User: The target is the TIGR03067 domain-containing protein from Stenotrophomonas.

Target sequence: MRGALCTDSILIADNTTTGRLMQARIDEELRKFQGTWVQIRCEADGVENPPDEFGDRPLTTFSGNTYVVALPDGKVVLEGHFTIDPSREPSAVDWTDTCGTDRNRTFPAIYAFNGDQLMFVAADEGRERPKVFRSGRGETLRVHRRISPADADR

Starting minibinder: VELDDEKLVKKFKKLLERYQEAYYANNGSITEEDFVKFFRKRYKYFLRYLDPPKLKKLIKEFLKSQ

All structures and binding effects here are computed estimates, not measurements. With the starting design as the reference, does the L8M, K11R variant bind more tightly?

Reply: No, predicted binding is essentially unchanged, so the reference stays. Binder L8 and K11, in helix 1, rest against target F54. Both replacements are chemically conservative, but the variant cannot be placed reliably, leaving their contacts unknown.

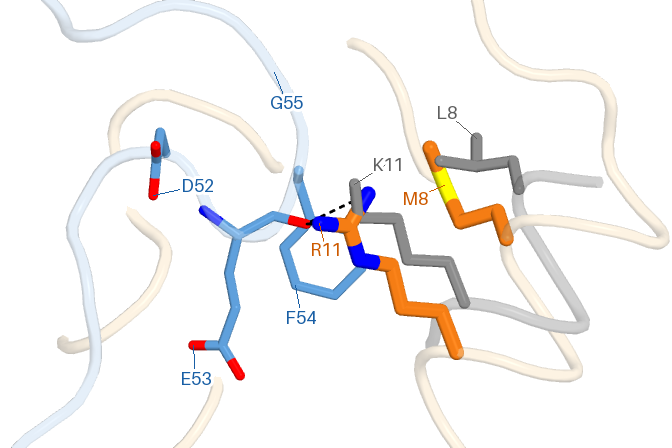
K11R and L8M near target E53 and F54, with old side chains gray, new ones orange and target residues blue. Here and below, any dashes link polar atoms that lie close in one sampled model; the text goes by what most predictions agree on, which may be fewer bonds.

User: Would swapping the reference for the K41P variant improve our hit?

Reply: No, it is a predicted setback. Binder K41, in helix 2, forms salt bridges with target D45 and D124 and a backbone hydrogen bond to R142. The new pose is uncertain, but proline removes the charge and may distort the helix.

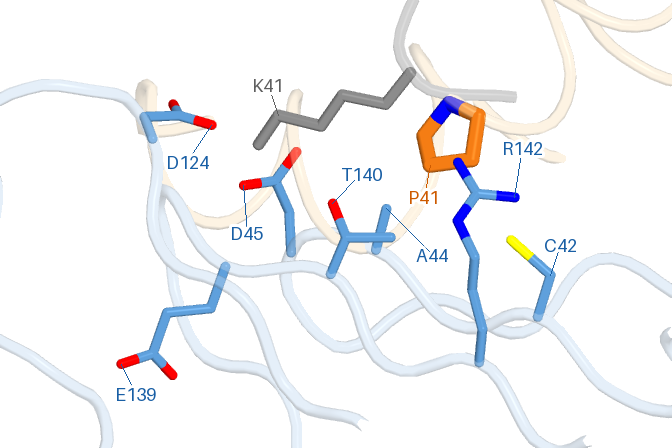
K41P laid onto the reference pose, near target D45, D124 and R142.

User: Is the binder worse after K11R, N27S and K44Y?

Reply: Yes, it is expected to bind worse. Binder K44, in helix 3, touches target L78 and pairs with D97 and D102, salt bridges that tyrosine cannot make. That is a plausible cost, but no dependable pose emerges, and the binder also changes at K11 and at loop residue N27, which grazes target D45 and R137.

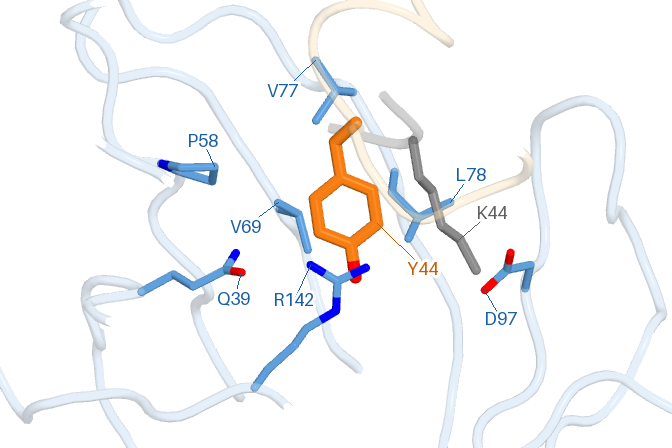
K44Y near target L78 and D97.

User: Suppose A22V, Y43M and Y49R were present. Would this be a poorer binder?

Reply: Yes, a poorer one by prediction. In the reference, binder A22 meets target V47, binder Y43 meets target F54, and binder Y49 brushes target D56 and L71. Losing two aromatic rings may cost packing, though the variant's placement is unclear and no replacement is isolated.

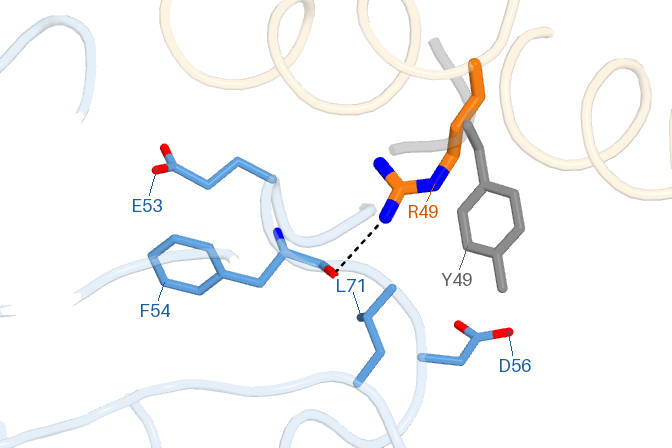
Y49R near target D56 and L71.

User: How would K11Y and F38L change engagement with the target?

Reply: They leave modelled engagement about the same and are not kept. Binder Y11 retains the contact with target F54. In helix 2, binder F38 lies against target A44, whereas the smaller leucine only skims D45. Binder K41 also loses its hydrogen bond to target R142, at no apparent net cost.

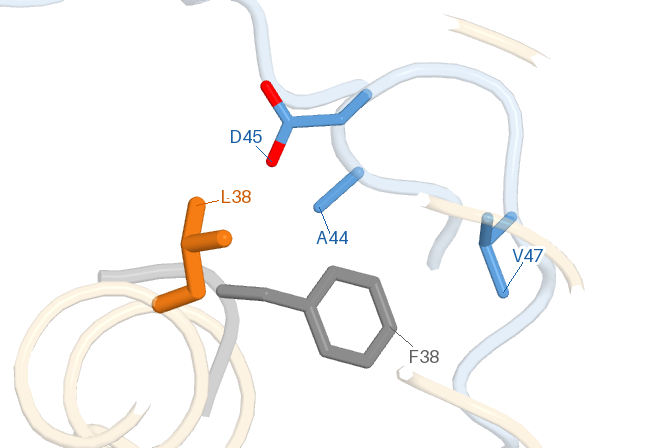
F38L near target A44, D45 and V47.

User: True or false: with F46Y, the binder no longer binds as well as the reference.

Reply: False; it is predicted to bind about as well, and the reference stands. Binder F46, in helix 3, contacts target D56, P58 and L71. Tyrosine contacts target F54 and L71 and hydrogen-bonds to the D56 backbone, while binder R48 gains a hydrogen bond to the target's V76 backbone. These gains may merely offset the lost packing.

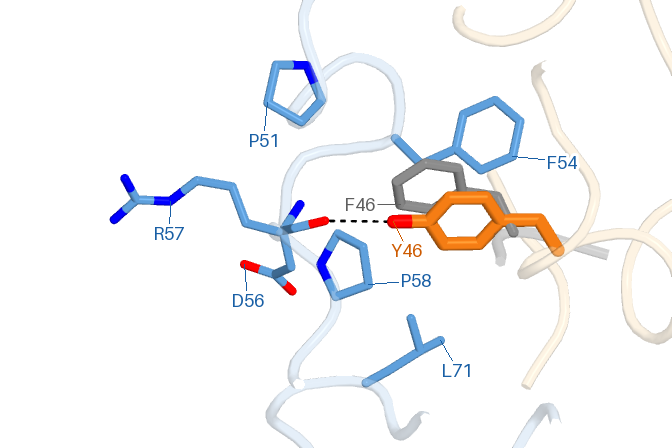
F46Y near target F54, D56, P58 and L71.

User: Does the K41R, R42H, K44G variant bind more tightly than the reference?

Reply: No, computed binding is weaker. Glycine cannot reproduce binder K44's salt bridges, and histidine may miss binder R42's hydrogen bonds to the backbone of target V47, E48 and N49. With three replacements and an unresolved pose, the cause remains open.

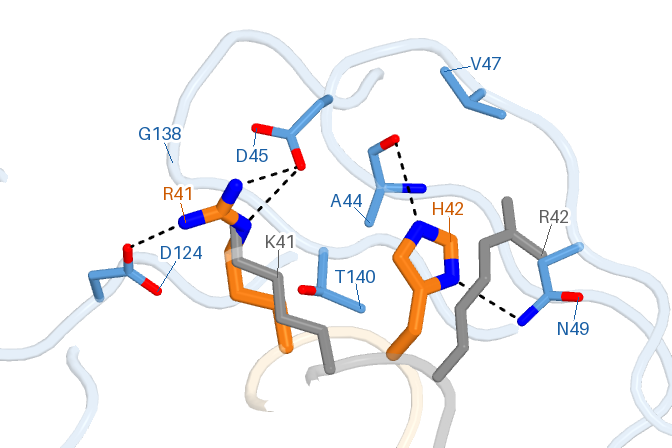
R42H and K41R near target D45, V47, N49 and D124.

User: Would R42Q alone improve our hit?

Reply: No, it is predicted to be a lateral change and is not adopted. Glutamine might preserve some hydrogen bonding to the target's V47 to N49 strand, though its position is uncertain. The result suggests that binder position 42 does not need a charge.

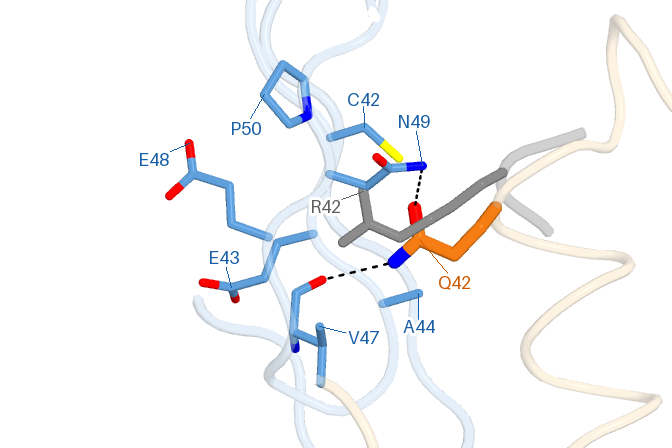
R42Q near target V47, E48 and N49.

User: Is the binder worse after K11V and K41R?

Reply: No, it is predicted to bind better and becomes the reference. Binder R41 keeps lysine's links to target D45, D124 and R142 and adds packing against D124 and G138, so arginine's broad charged tip may suit this acidic patch. Binder position 11 shifts from target F54 to E53. Binder L3, R18 and Y49 also gain contacts with target F54, P50 and K75, respectively. Neither replacement can take sole credit.

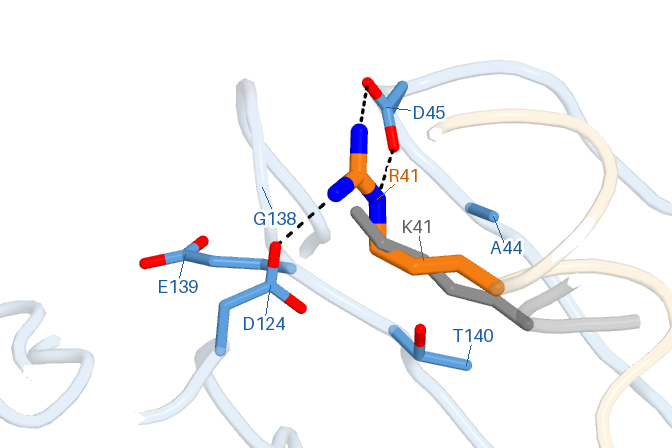
K41R near target D45, D124 and G138.

User: Suppose A22R were added. Would the binder become poorer?

Reply: No, it is predicted to be far better, and this is the new reference. Binder A22, in helix 1, now scarcely reaches target V47, whereas arginine settles against it. Its long hydrocarbon stem probably supplies packing, although that contact hardly explains so large a gain.

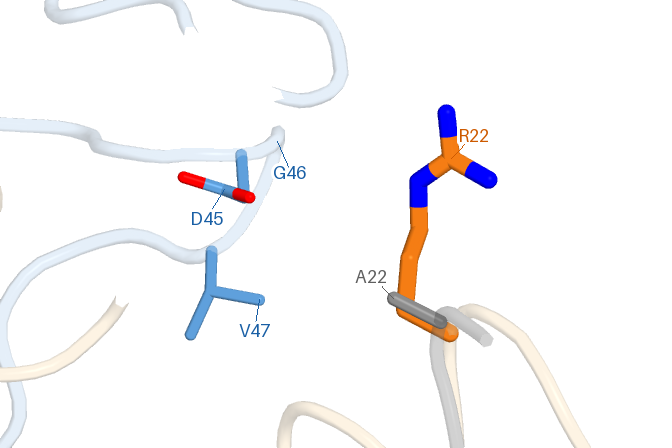
A22R near target D45, G46 and V47.

User: How would V11T and Y23F change engagement?

Reply: They weaken predicted engagement. Binder loop residue Y23 leans on target R137 and hydrogen-bonds to the D45 backbone; phenylalanine, lacking the hydroxyl, keeps only the packing. Binder R18 and R42 lose contacts too. Position 11 just grazes target E53 either way, so the hydroxyl is the likelier cause, though unproven.

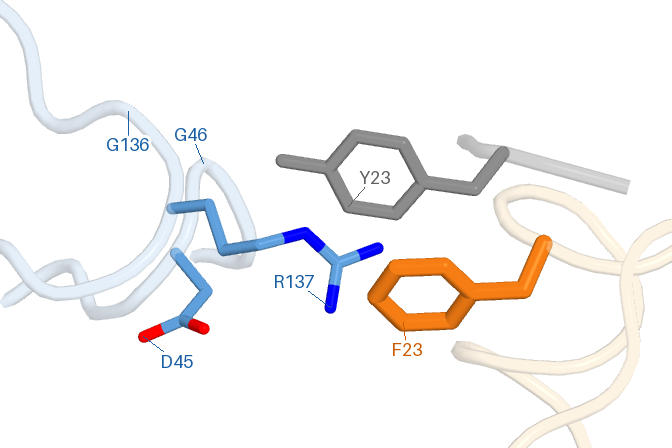
Y23F near target D45 and R137.

User: True or false: with F38H, R42Q and R48Y, binding falls short of the reference.

Reply: False; modelled binding improves, and all three enter the reference. Binder H38 keeps the ring's contacts with target A44, D45 and V47 and adds a hydrogen bond to D45. Binder Q42 stays against target A44 and N49, trading C42 contact for a hydrogen bond to the V47 backbone. Binder Y48 gives up arginine's bond to the target's V76 backbone, but lies against K75 and V77 and hydrogen-bonds to K75. Combining packing with polar bonds may help, though the individual shares are unknown.

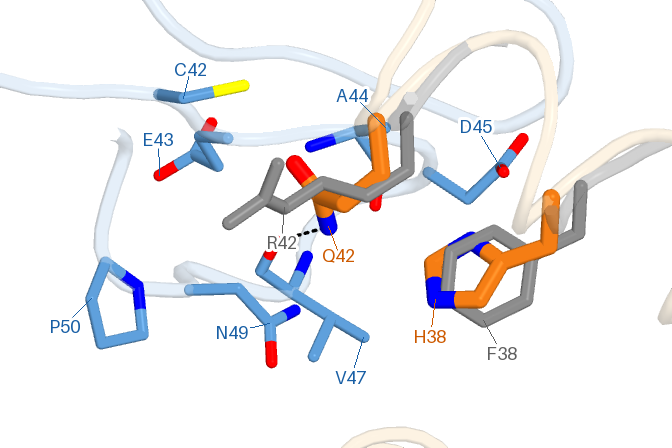
R42Q and F38H near target A44, D45, V47 and N49.

User: Does the R41H, Y43L variant bind more tightly?

Reply: No, predicted binding is far weaker. Histidine, shorter and mostly neutral, is unlikely to sustain binder R41's salt bridges to target D45 and D124. Leucine removes the binder ring lying on target E53 and F54. Either could matter, and there is no trustworthy pose to inspect.

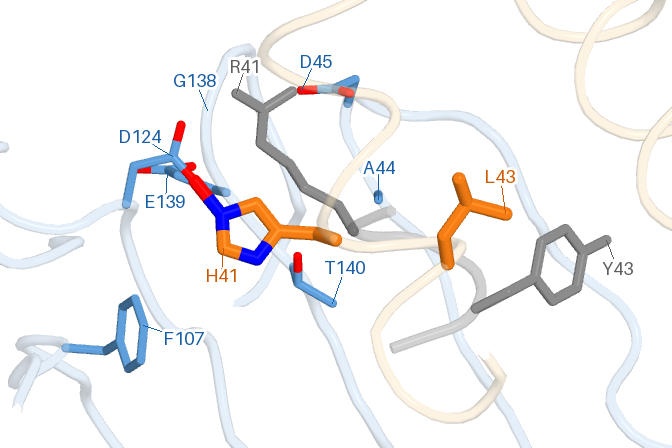
R41H and Y43L, with target D45, D124 and G138.

User: Would swapping the reference for the Y43V variant improve our hit?

Reply: No, it is a large predicted setback. Binder Y43, in the loop between helices 2 and 3, covers target E53 and F54; valine reaches only F54. Binder L8, R22 and Y23 also lose contacts, suggesting that the large ring helps seat the wider interface.

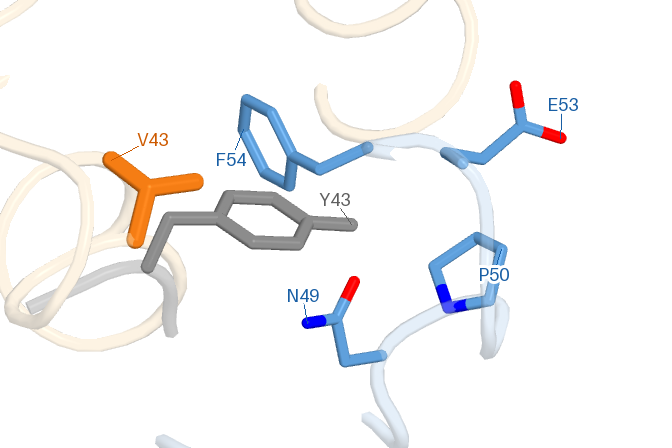
Y43V near target P50, E53 and F54.

User: Is the binder worse after L15M?

Reply: No, it is expected to bind better and becomes the reference. Both side chains, in helix 1, only brush target N49, so local contacts do not explain the gain. Binder E2, K7 and Q42 gain hydrogen bonds to the backbones of target F54, E53 and N49, respectively, while binder R18 and Y23 lose some packing. Flexible methionine may let the binder settle differently.

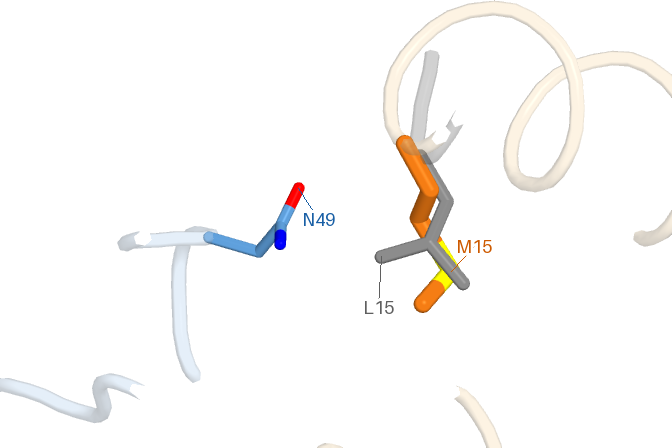
L15M near target N49.

User: Suppose V1S, F12V and Y45I were present. Would this be a poorer binder?

Reply: Yes, far poorer by prediction. Binder Y45, in helix 3, nestles among target P58, V69, L78 and R142; isoleucine retains only P58. Binder S1 loses valine's contact with target L71, and E2 and K7 lose their hydrogen bonds. Binder position 12 makes no consistent target contact either way. Y45I is a likely contributor, but is not isolated.

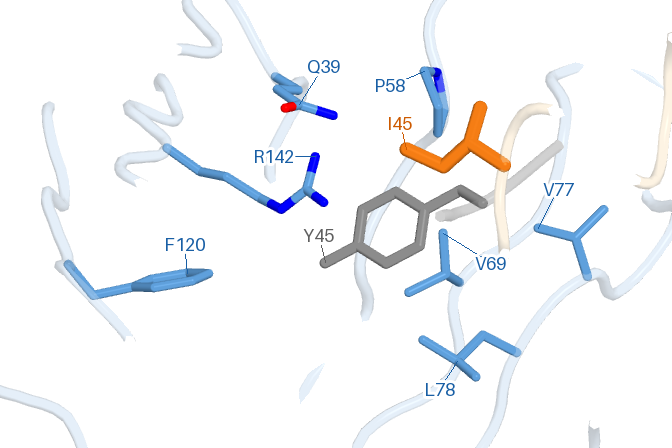
Y45I near target P58, V69, L78 and R142.

User: How would A25K and Y45I change engagement?

Reply: They greatly weaken computed engagement. Binder loop position 25 has no stable target contact before or after. Here binder I45 reaches target P58, V69, V77 and L78 but misses R142, and the binder's E2 and K7 hydrogen bonds again disappear. Two large losses sharing Y45I suggest that hydrophobic contact alone cannot substitute for tyrosine.

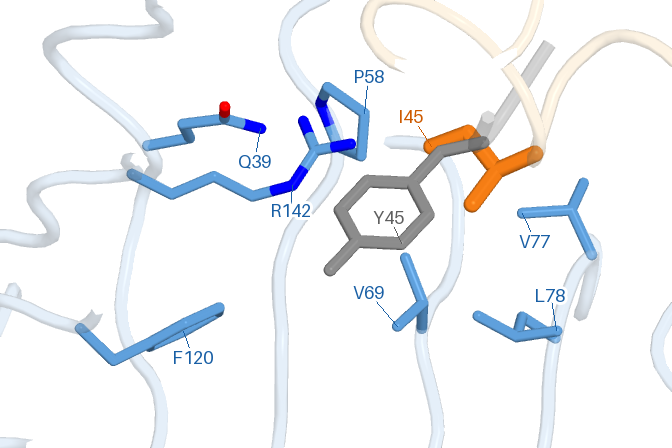
Y45I near target P58, V69, V77, L78 and R142.

User: Which design is best overall, and what does this target want from a binder?

Reply: The best carries K11V, L15M, A22R, F38H, K41R, R42Q and R48Y. It is predicted to bind far better than the start, with a confidently modelled interface.

Final sequence: VELDDEKLVKVFKKMLERYQERYYANNGSITEEDFVKHFRRQYKYFLYYLDPPKLKKLIKEFLKSQ

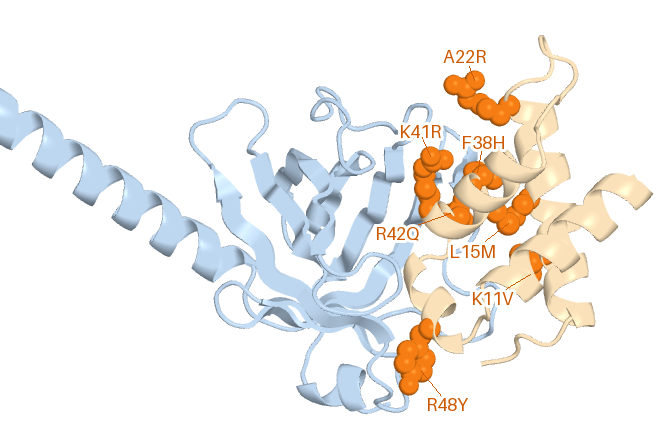
The final complex, with the target pale blue, the binder pale orange and side chains that differ from the start as orange spheres.

The predictions favor tyrosines at binder positions 43, against target E53 and F54, and 45, among target P58, V69, L78 and R142. Beside them, they favor positive side chains facing acidic pairs: binder R41 at target D45 and D124, and binder K44 at target D97 and D102.

Along the target's A44 to N49 stretch, they favor side chains that both pack and hydrogen-bond: binder R22, Y23, H38 and Q42. Binder R22 and M15 each bring a predicted gain alone, while V11, H38, R41, Q42 and Y48 show gains only in combinations.

The predictions argue against smaller aliphatic residues at binder 43 and probably 45, and against proline at 41. Less conclusively, they discourage removing the charge at 41 or 44, or the hydroxyl at 23.